Side-chain recognition between a minibinder and a Solirubrobacter DUF2750 protein

The binder covered a surface of the Solirubrobacter DUF2750 domain-containing protein where strands presented aromatic and aliphatic side chains, bordered by acidic residues in strands, loops and helices. The 80-residue minibinder paired its first strand with a strand of this target. All structures and binding effects described here were computed, not measured.

Target sequence: MSTTEELQKRYDAWVDAVLAGGEIWIVGDDEHNTVFEDPEEDRDLNLLFSSRADAERHPEHGQVQAPPLPLADFPEVLDRVEARGEGLALWHGESWIVADPGPLAAELRERRGP

Starting binder: LEGVEFRVYRLRDSSPGNEILYVQVNDRYFRVRVRRRGDKGLADVLLIAPGVSDETAEIIRRRLSERYRIASFKVREIPQ

Each step made replacements in the baseline, the best design up to that point, and was judged against it.

1. Q24D and D27E replaced binder Gln24, which grazed target Leu7, and Asp27, which touched target Thr3 and Glu6 and made a backbone hydrogen bond to target Arg10. With both in place, the binder was predicted to bind worse. No reliable pose emerged; added negative charge may have suited this acidic surface poorly.

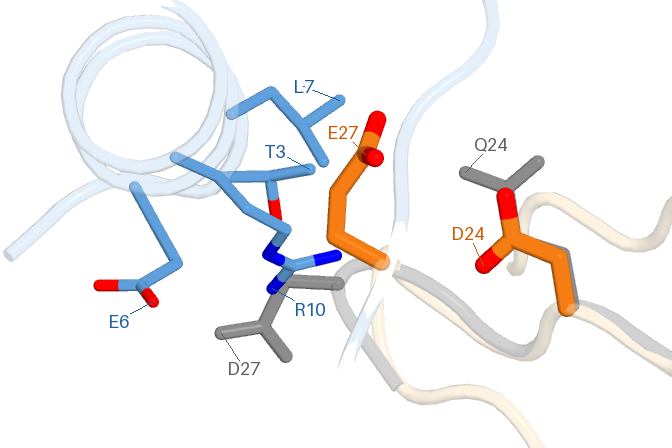
Q24D and D27E, overlaid on the baseline pose, with old side chains gray, new ones orange, and target Thr3, Glu6, Leu7 and Arg10 blue. In every panel, a dashed line is a polar contact in that particular model; the text goes by what most predictions agree on, which may be fewer bonds.

2. Y9E and Y22H removed two binder tyrosines. Tyr9 lay against target Asp38, Leu45, Trp96 and Val98, while Tyr22 met target Phe36, Trp91 and Trp96 and hydrogen-bonded to His61. When both went in, predicted affinity fell sharply. The pose became uncertain, probably through loss of aromatic packing.

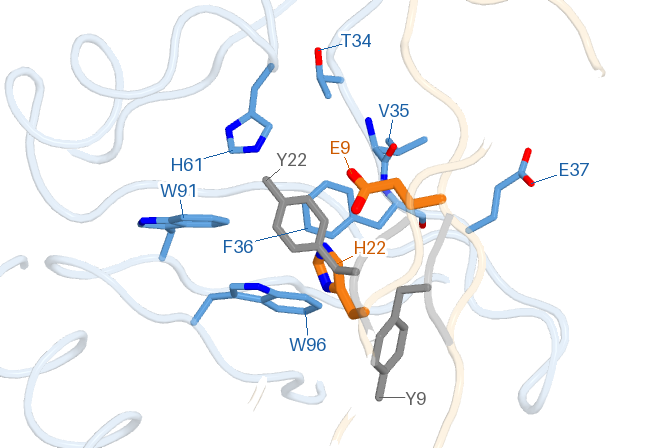
Y9E and Y22H, overlaid on the baseline pose, near target Phe36, His61 and Trp96.

3. L11E and R31Y replaced binder Leu11, which touched target Phe36, and Arg31, salt-bridged to target Glu60. The prediction, in short, was worse binding. No dependable pose was found; either a carboxylate beside a hydrophobic ring or the lost ion pair could have been responsible.

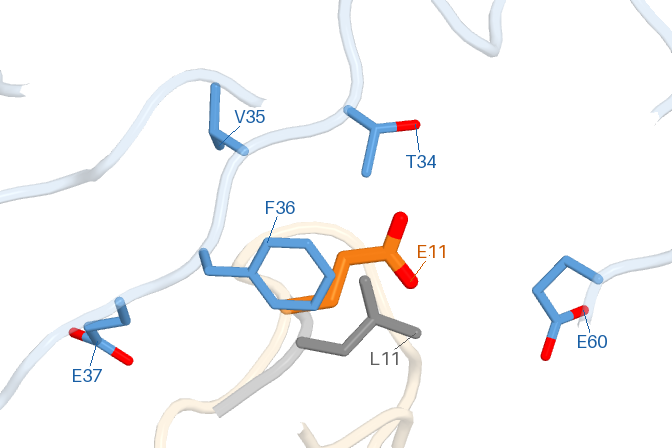
L11E near target Phe36, Glu37 and Glu60.

4. R7F, R12Q and R31Q removed binder arginines that formed salt bridges with the target: Arg7 with Glu40, Arg12 with Glu37 and Asp44, and Arg31 with Glu60. With these in place, the binder was expected to bind far worse. It could not be placed confidently, suggesting that the positive charges mattered collectively.

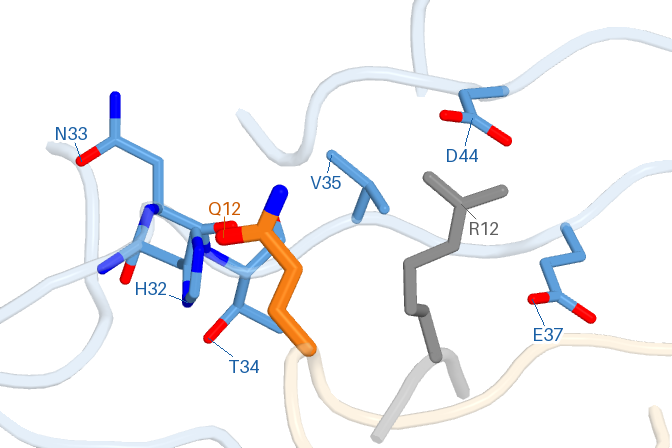
R12Q, overlaid on the baseline pose, near target Val35, Glu37 and Asp44.

5. R12K and D13N altered a binder loop. Besides its salt bridges, Arg12 paired backbones with target Val35, while Asp13 brushed target His32. When these went in, predicted affinity rose, and both were kept. Binder Lys12 retained the backbone bond and the bridge to target Asp44, but not that to Glu37; Asn13 remained peripheral. Shedding a negative charge may have helped, though the contacts showed no clear gain.

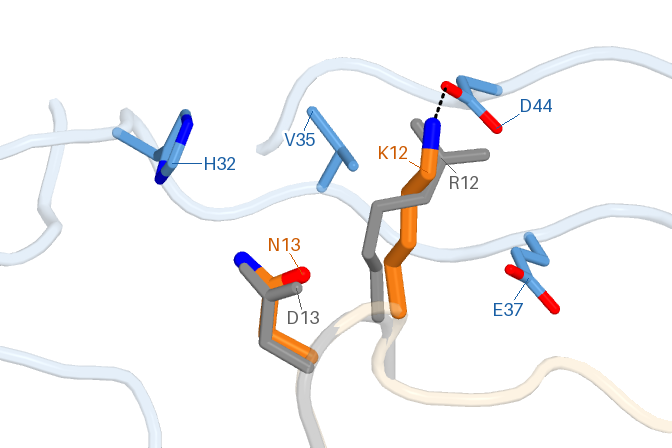
R12K and D13N with target His32, Val35, Glu37 and Asp44.

6. R7N and R31Y replaced binder Arg7, now bridged to target Asp38 and Glu40, and Arg31, bridged to target Glu60. The computed verdict was much worse binding. No convincing pose remained, again suggesting a need for positive charge opposite these acids.

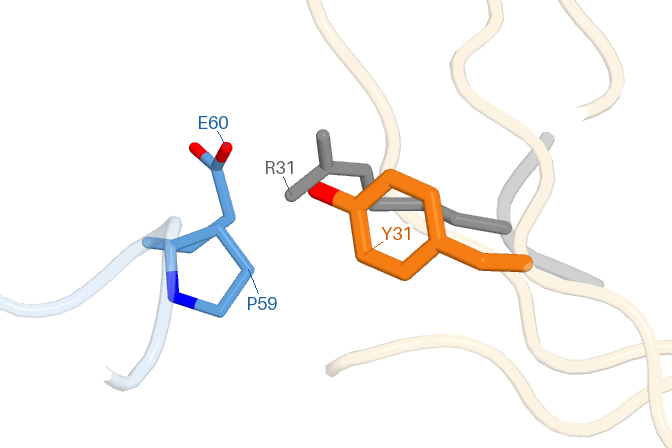
R31Y near target Pro59 and Glu60.

7. R10I and D27E replaced binder Arg10, which held target Glu37 by backbone pairing and a salt bridge, and Asp27, beside target Glu6 and Arg10. With both in place, the binder was predicted to bind better, and became the baseline. Binder Ile10 kept only the backbone bond, while Glu27 reached target Leu7. Isoleucine's preference for strands or eased repulsion from target Glu6 might explain the gain.

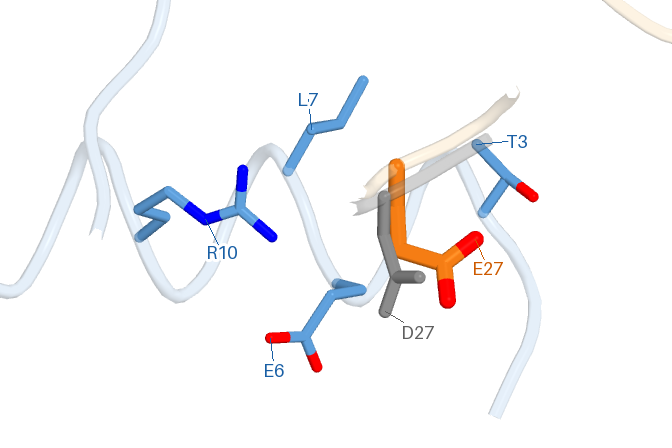
D27E with target Thr3, Glu6, Leu7 and Arg10.

8. R7K, I10R and E27N changed binder Arg7, bridged to target Glu40; Ile10, paired with target Glu37; and Glu27, against target Glu6 and Leu7. When these went in, modelled affinity dropped steeply. Binder Arg10 regained its salt bridge, Lys7 formed none, and Asn27 traded target Leu7 for Thr3. The restored bridge apparently could not offset the other changes.

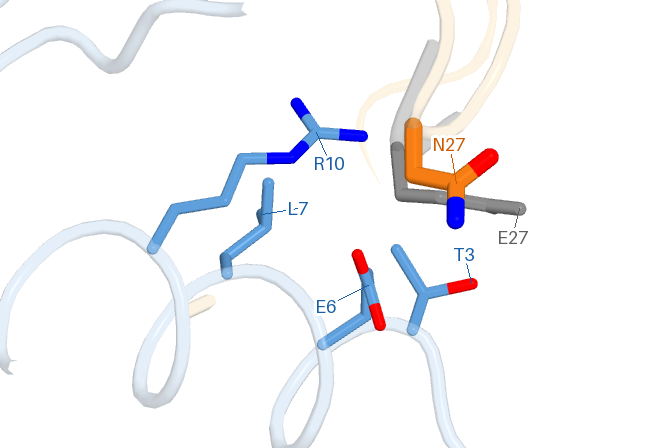
E27N with target Thr3, Glu6, Leu7 and Arg10.

9. Y29Q alone replaced binder Tyr29, which rested on target Trp96. In brief, better binding was predicted, and the replacement was kept. Gln29 still touched target Trp96 and now hydrogen-bonded to its backbone, a likely source of the gain because a flexible amide can satisfy an exposed strand edge. Elsewhere, binder Tyr9 reached target Phe36, and binder Arg31 hydrogen-bonded to target His58.

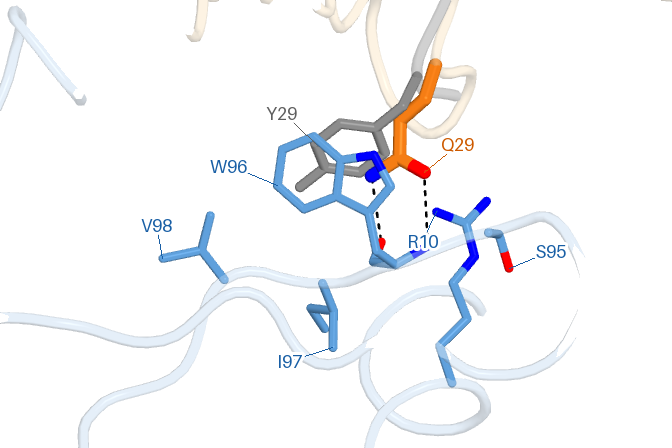
Y29Q with target Ser95, Trp96 and Ile97.

10. Q24L, E27N and Q29Y replaced binder Gln24, near target Leu7; Glu27, now hydrogen-bonded to target Thr3; and Gln29, bonded to target Trp96. With these in place, the binder was expected to bind far worse. Its pose was unresolved, plausibly because those hydrogen bonds were forfeited.

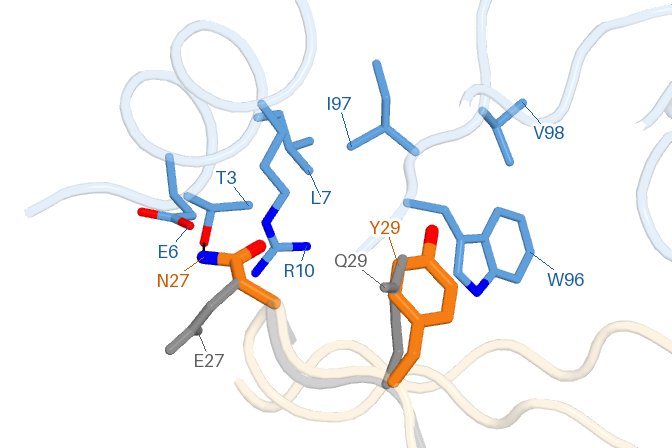
E27N and Q29Y near target Thr3, Glu6 and Trp96.

11. Y22W and Q24L replaced binder Tyr22, set among target Phe36, His61, Trp91 and Trp96, and the marginal Gln24. When both went in, predicted affinity roughly held, and the baseline stood. Trp22 preserved the tyrosine's contacts and added target His58, while Leu24 met target Trp96. Extra contact brought no evident benefit.

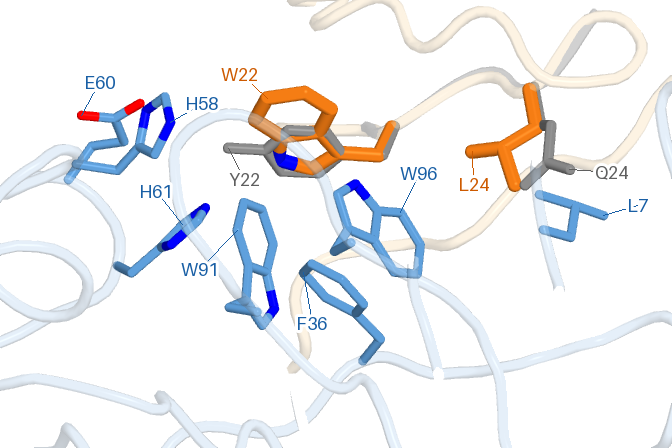
Y22W and Q24L with target Leu7, His58, His61 and Trp96.

12. Y22W, N26G and P50K changed the same tyrosine and two binder loop residues: Asn26, which skimmed target Thr3, and Pro50, which had no lasting contact. The short version was little predicted change, so none was kept. Trp22 again reached target His58, whereas Gly26 and Lys50 only grazed target Thr3 and Glu94, respectively.

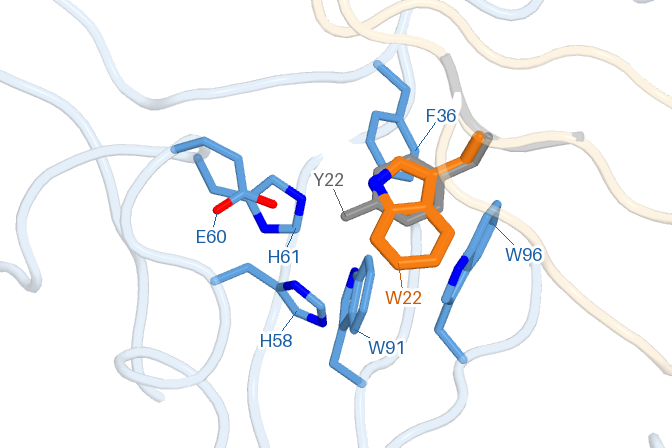
Y22W with target Phe36, His58, His61 and Trp91.

13. R7N alone replaced binder Arg7, which in this baseline lay against target Glu40 without a salt bridge. With it in place, the binder was predicted to bind worse. Asn7 scarcely reached that glutamate, suggesting that arginine's length, charge or both suited the target's acidic loop.

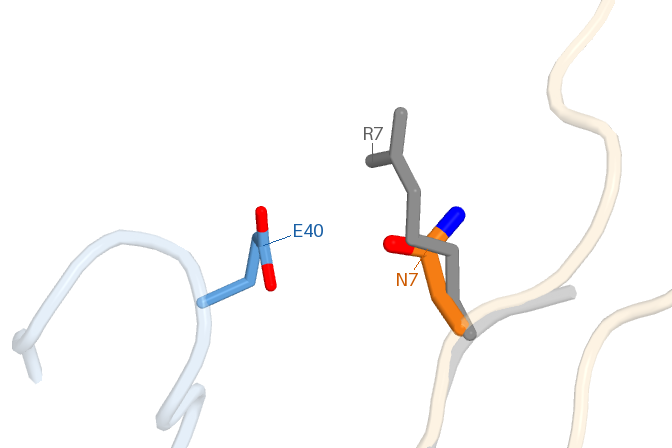
R7N with target Glu40.

14. N13L and E27Q replaced binder Asn13, which lacked a steady partner, and Glu27, hydrogen-bonded to target Thr3. When they went in, computed affinity fell. Leu13 gained contact with target Thr34, but Gln27 lost target Thr3. That missing bond was a possible cause, though neither replacement was tested separately.

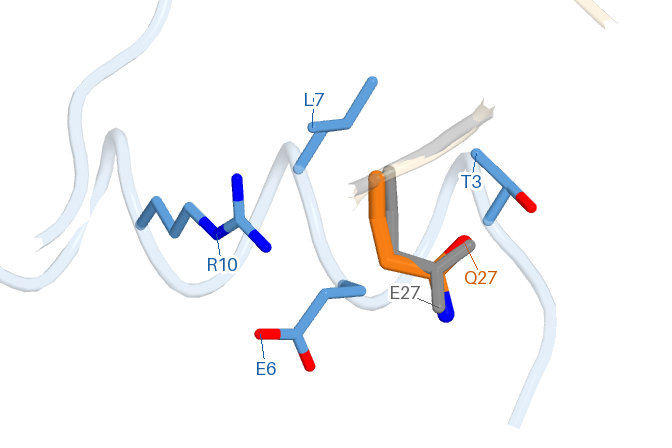
E27Q with target Thr3, Glu6, Leu7 and Arg10.

15. Y22W, N26G and V45A changed binder Tyr22 in the aromatic cluster, Asn26 near target Thr3, and Val45, which made no stable target contact. The forecast was essentially unchanged binding, and the baseline stayed. Trp22 added target His58, while binder Glu27 lost its hydrogen bond to target Thr3, so that bond seemed dispensable here.

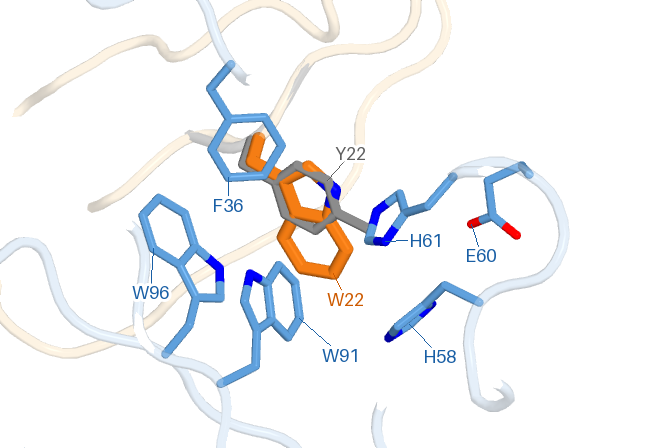
Y22W with target His58, His61, Trp91 and Trp96.

16. Y22E alone removed the binder ring that lay among the target's aromatics and hydrogen-bonded to its His61. With it in place, the binder was expected to bind worse. Glu22 still touched target Phe36 and Trp96 but lost His61 and Trp91. A carboxylate was probably too small and polar for this site.

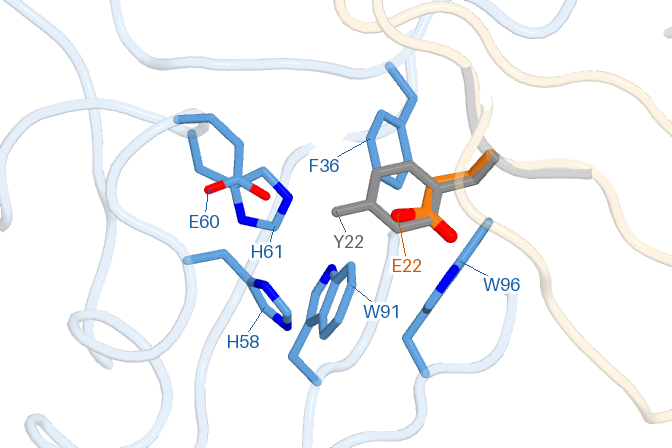
Y22E with target Phe36, His61, Trp91 and Trp96.

17. K12N, Q29W and Q80K replaced binder Lys12, bridged to target Asp44; Gln29, bonded to the backbone of target Trp96; and Gln80, which brushed target Glu94. When these went in, predicted affinity fell sharply. Asn12 hydrogen-bonded to the target backbone at Asn33 and Val35, Trp29 did so at Glu94 while touching target Trp91 and Trp96, and Lys80 had no steady partner. These contacts apparently could not replace the lost salt bridge and glutamine hydrogen bond.

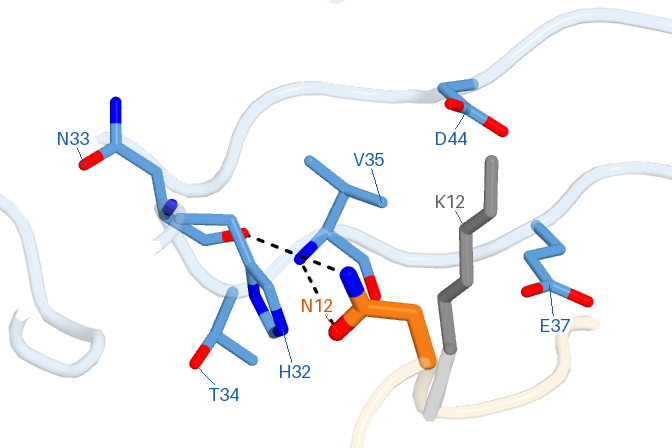
K12N with target Asn33, Val35, Glu37 and Asp44.

18. N13S, Y22W and G51K changed binder Tyr22 in the aromatic cluster, along with Asn13 and Gly51, neither in steady contact. The prediction, in short, was better binding, and all three were kept. Trp22 added target His58, while Ser13 and Lys51 found no lasting partners. Since earlier Y22W combinations had been neutral, the contacts did not explain the gain.

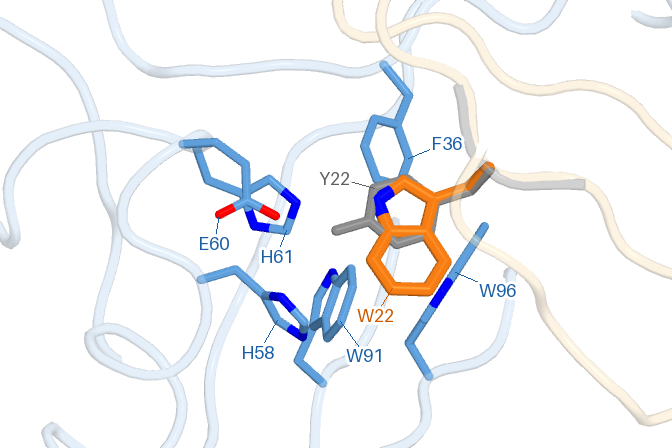
Y22W with target Phe36, His58, His61, Trp91 and Trp96.

Step 18 gave the best design, carrying R10I, R12K, D13S, Y22W, D27E, Y29Q and G51K. It was predicted to bind far better than the starting binder, with a confidently modelled interface.

Final binder: LEGVEFRVYILKSSSPGNEILWVQVNERQFRVRVRRRGDKGLADVLLIAPKVSDETAEIIRRRLSERYRIASFKVREIPQ

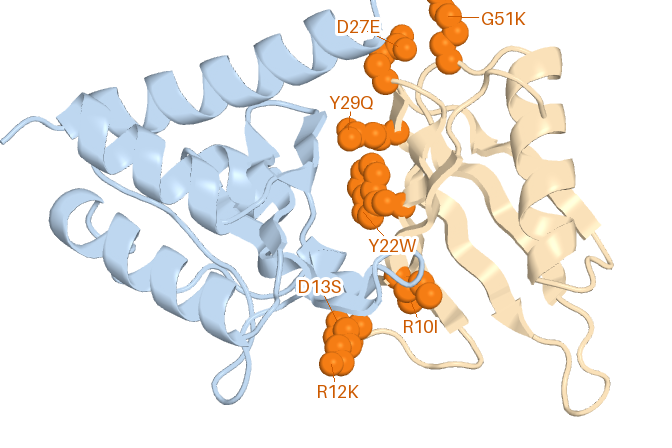
The final complex, with the target pale blue, the binder pale orange and side chains that differ from the start as orange spheres.

The predictions favored a hydrophobic center of binder Tyr9, Leu11 and a tyrosine or tryptophan at position 22, covering the target's aromatic patch around Phe36 and Trp96. Binder Ile10 and Lys12 supplied backbone pairing with target Glu37 and Val35. Around this center, long cationic side chains were preferred: binder Arg7 by target Glu40 and Glu41, Lys12 by target Asp44, and Arg31 by target Glu60. Glutamine at binder position 29 suited the backbone of target Trp96, and glutamate at 27 was favored less certainly, having changed only in combination. The predictions argued against placing acids in the center, exchanging the flanking cations for neutral residues, or putting a bulky ring at position 29.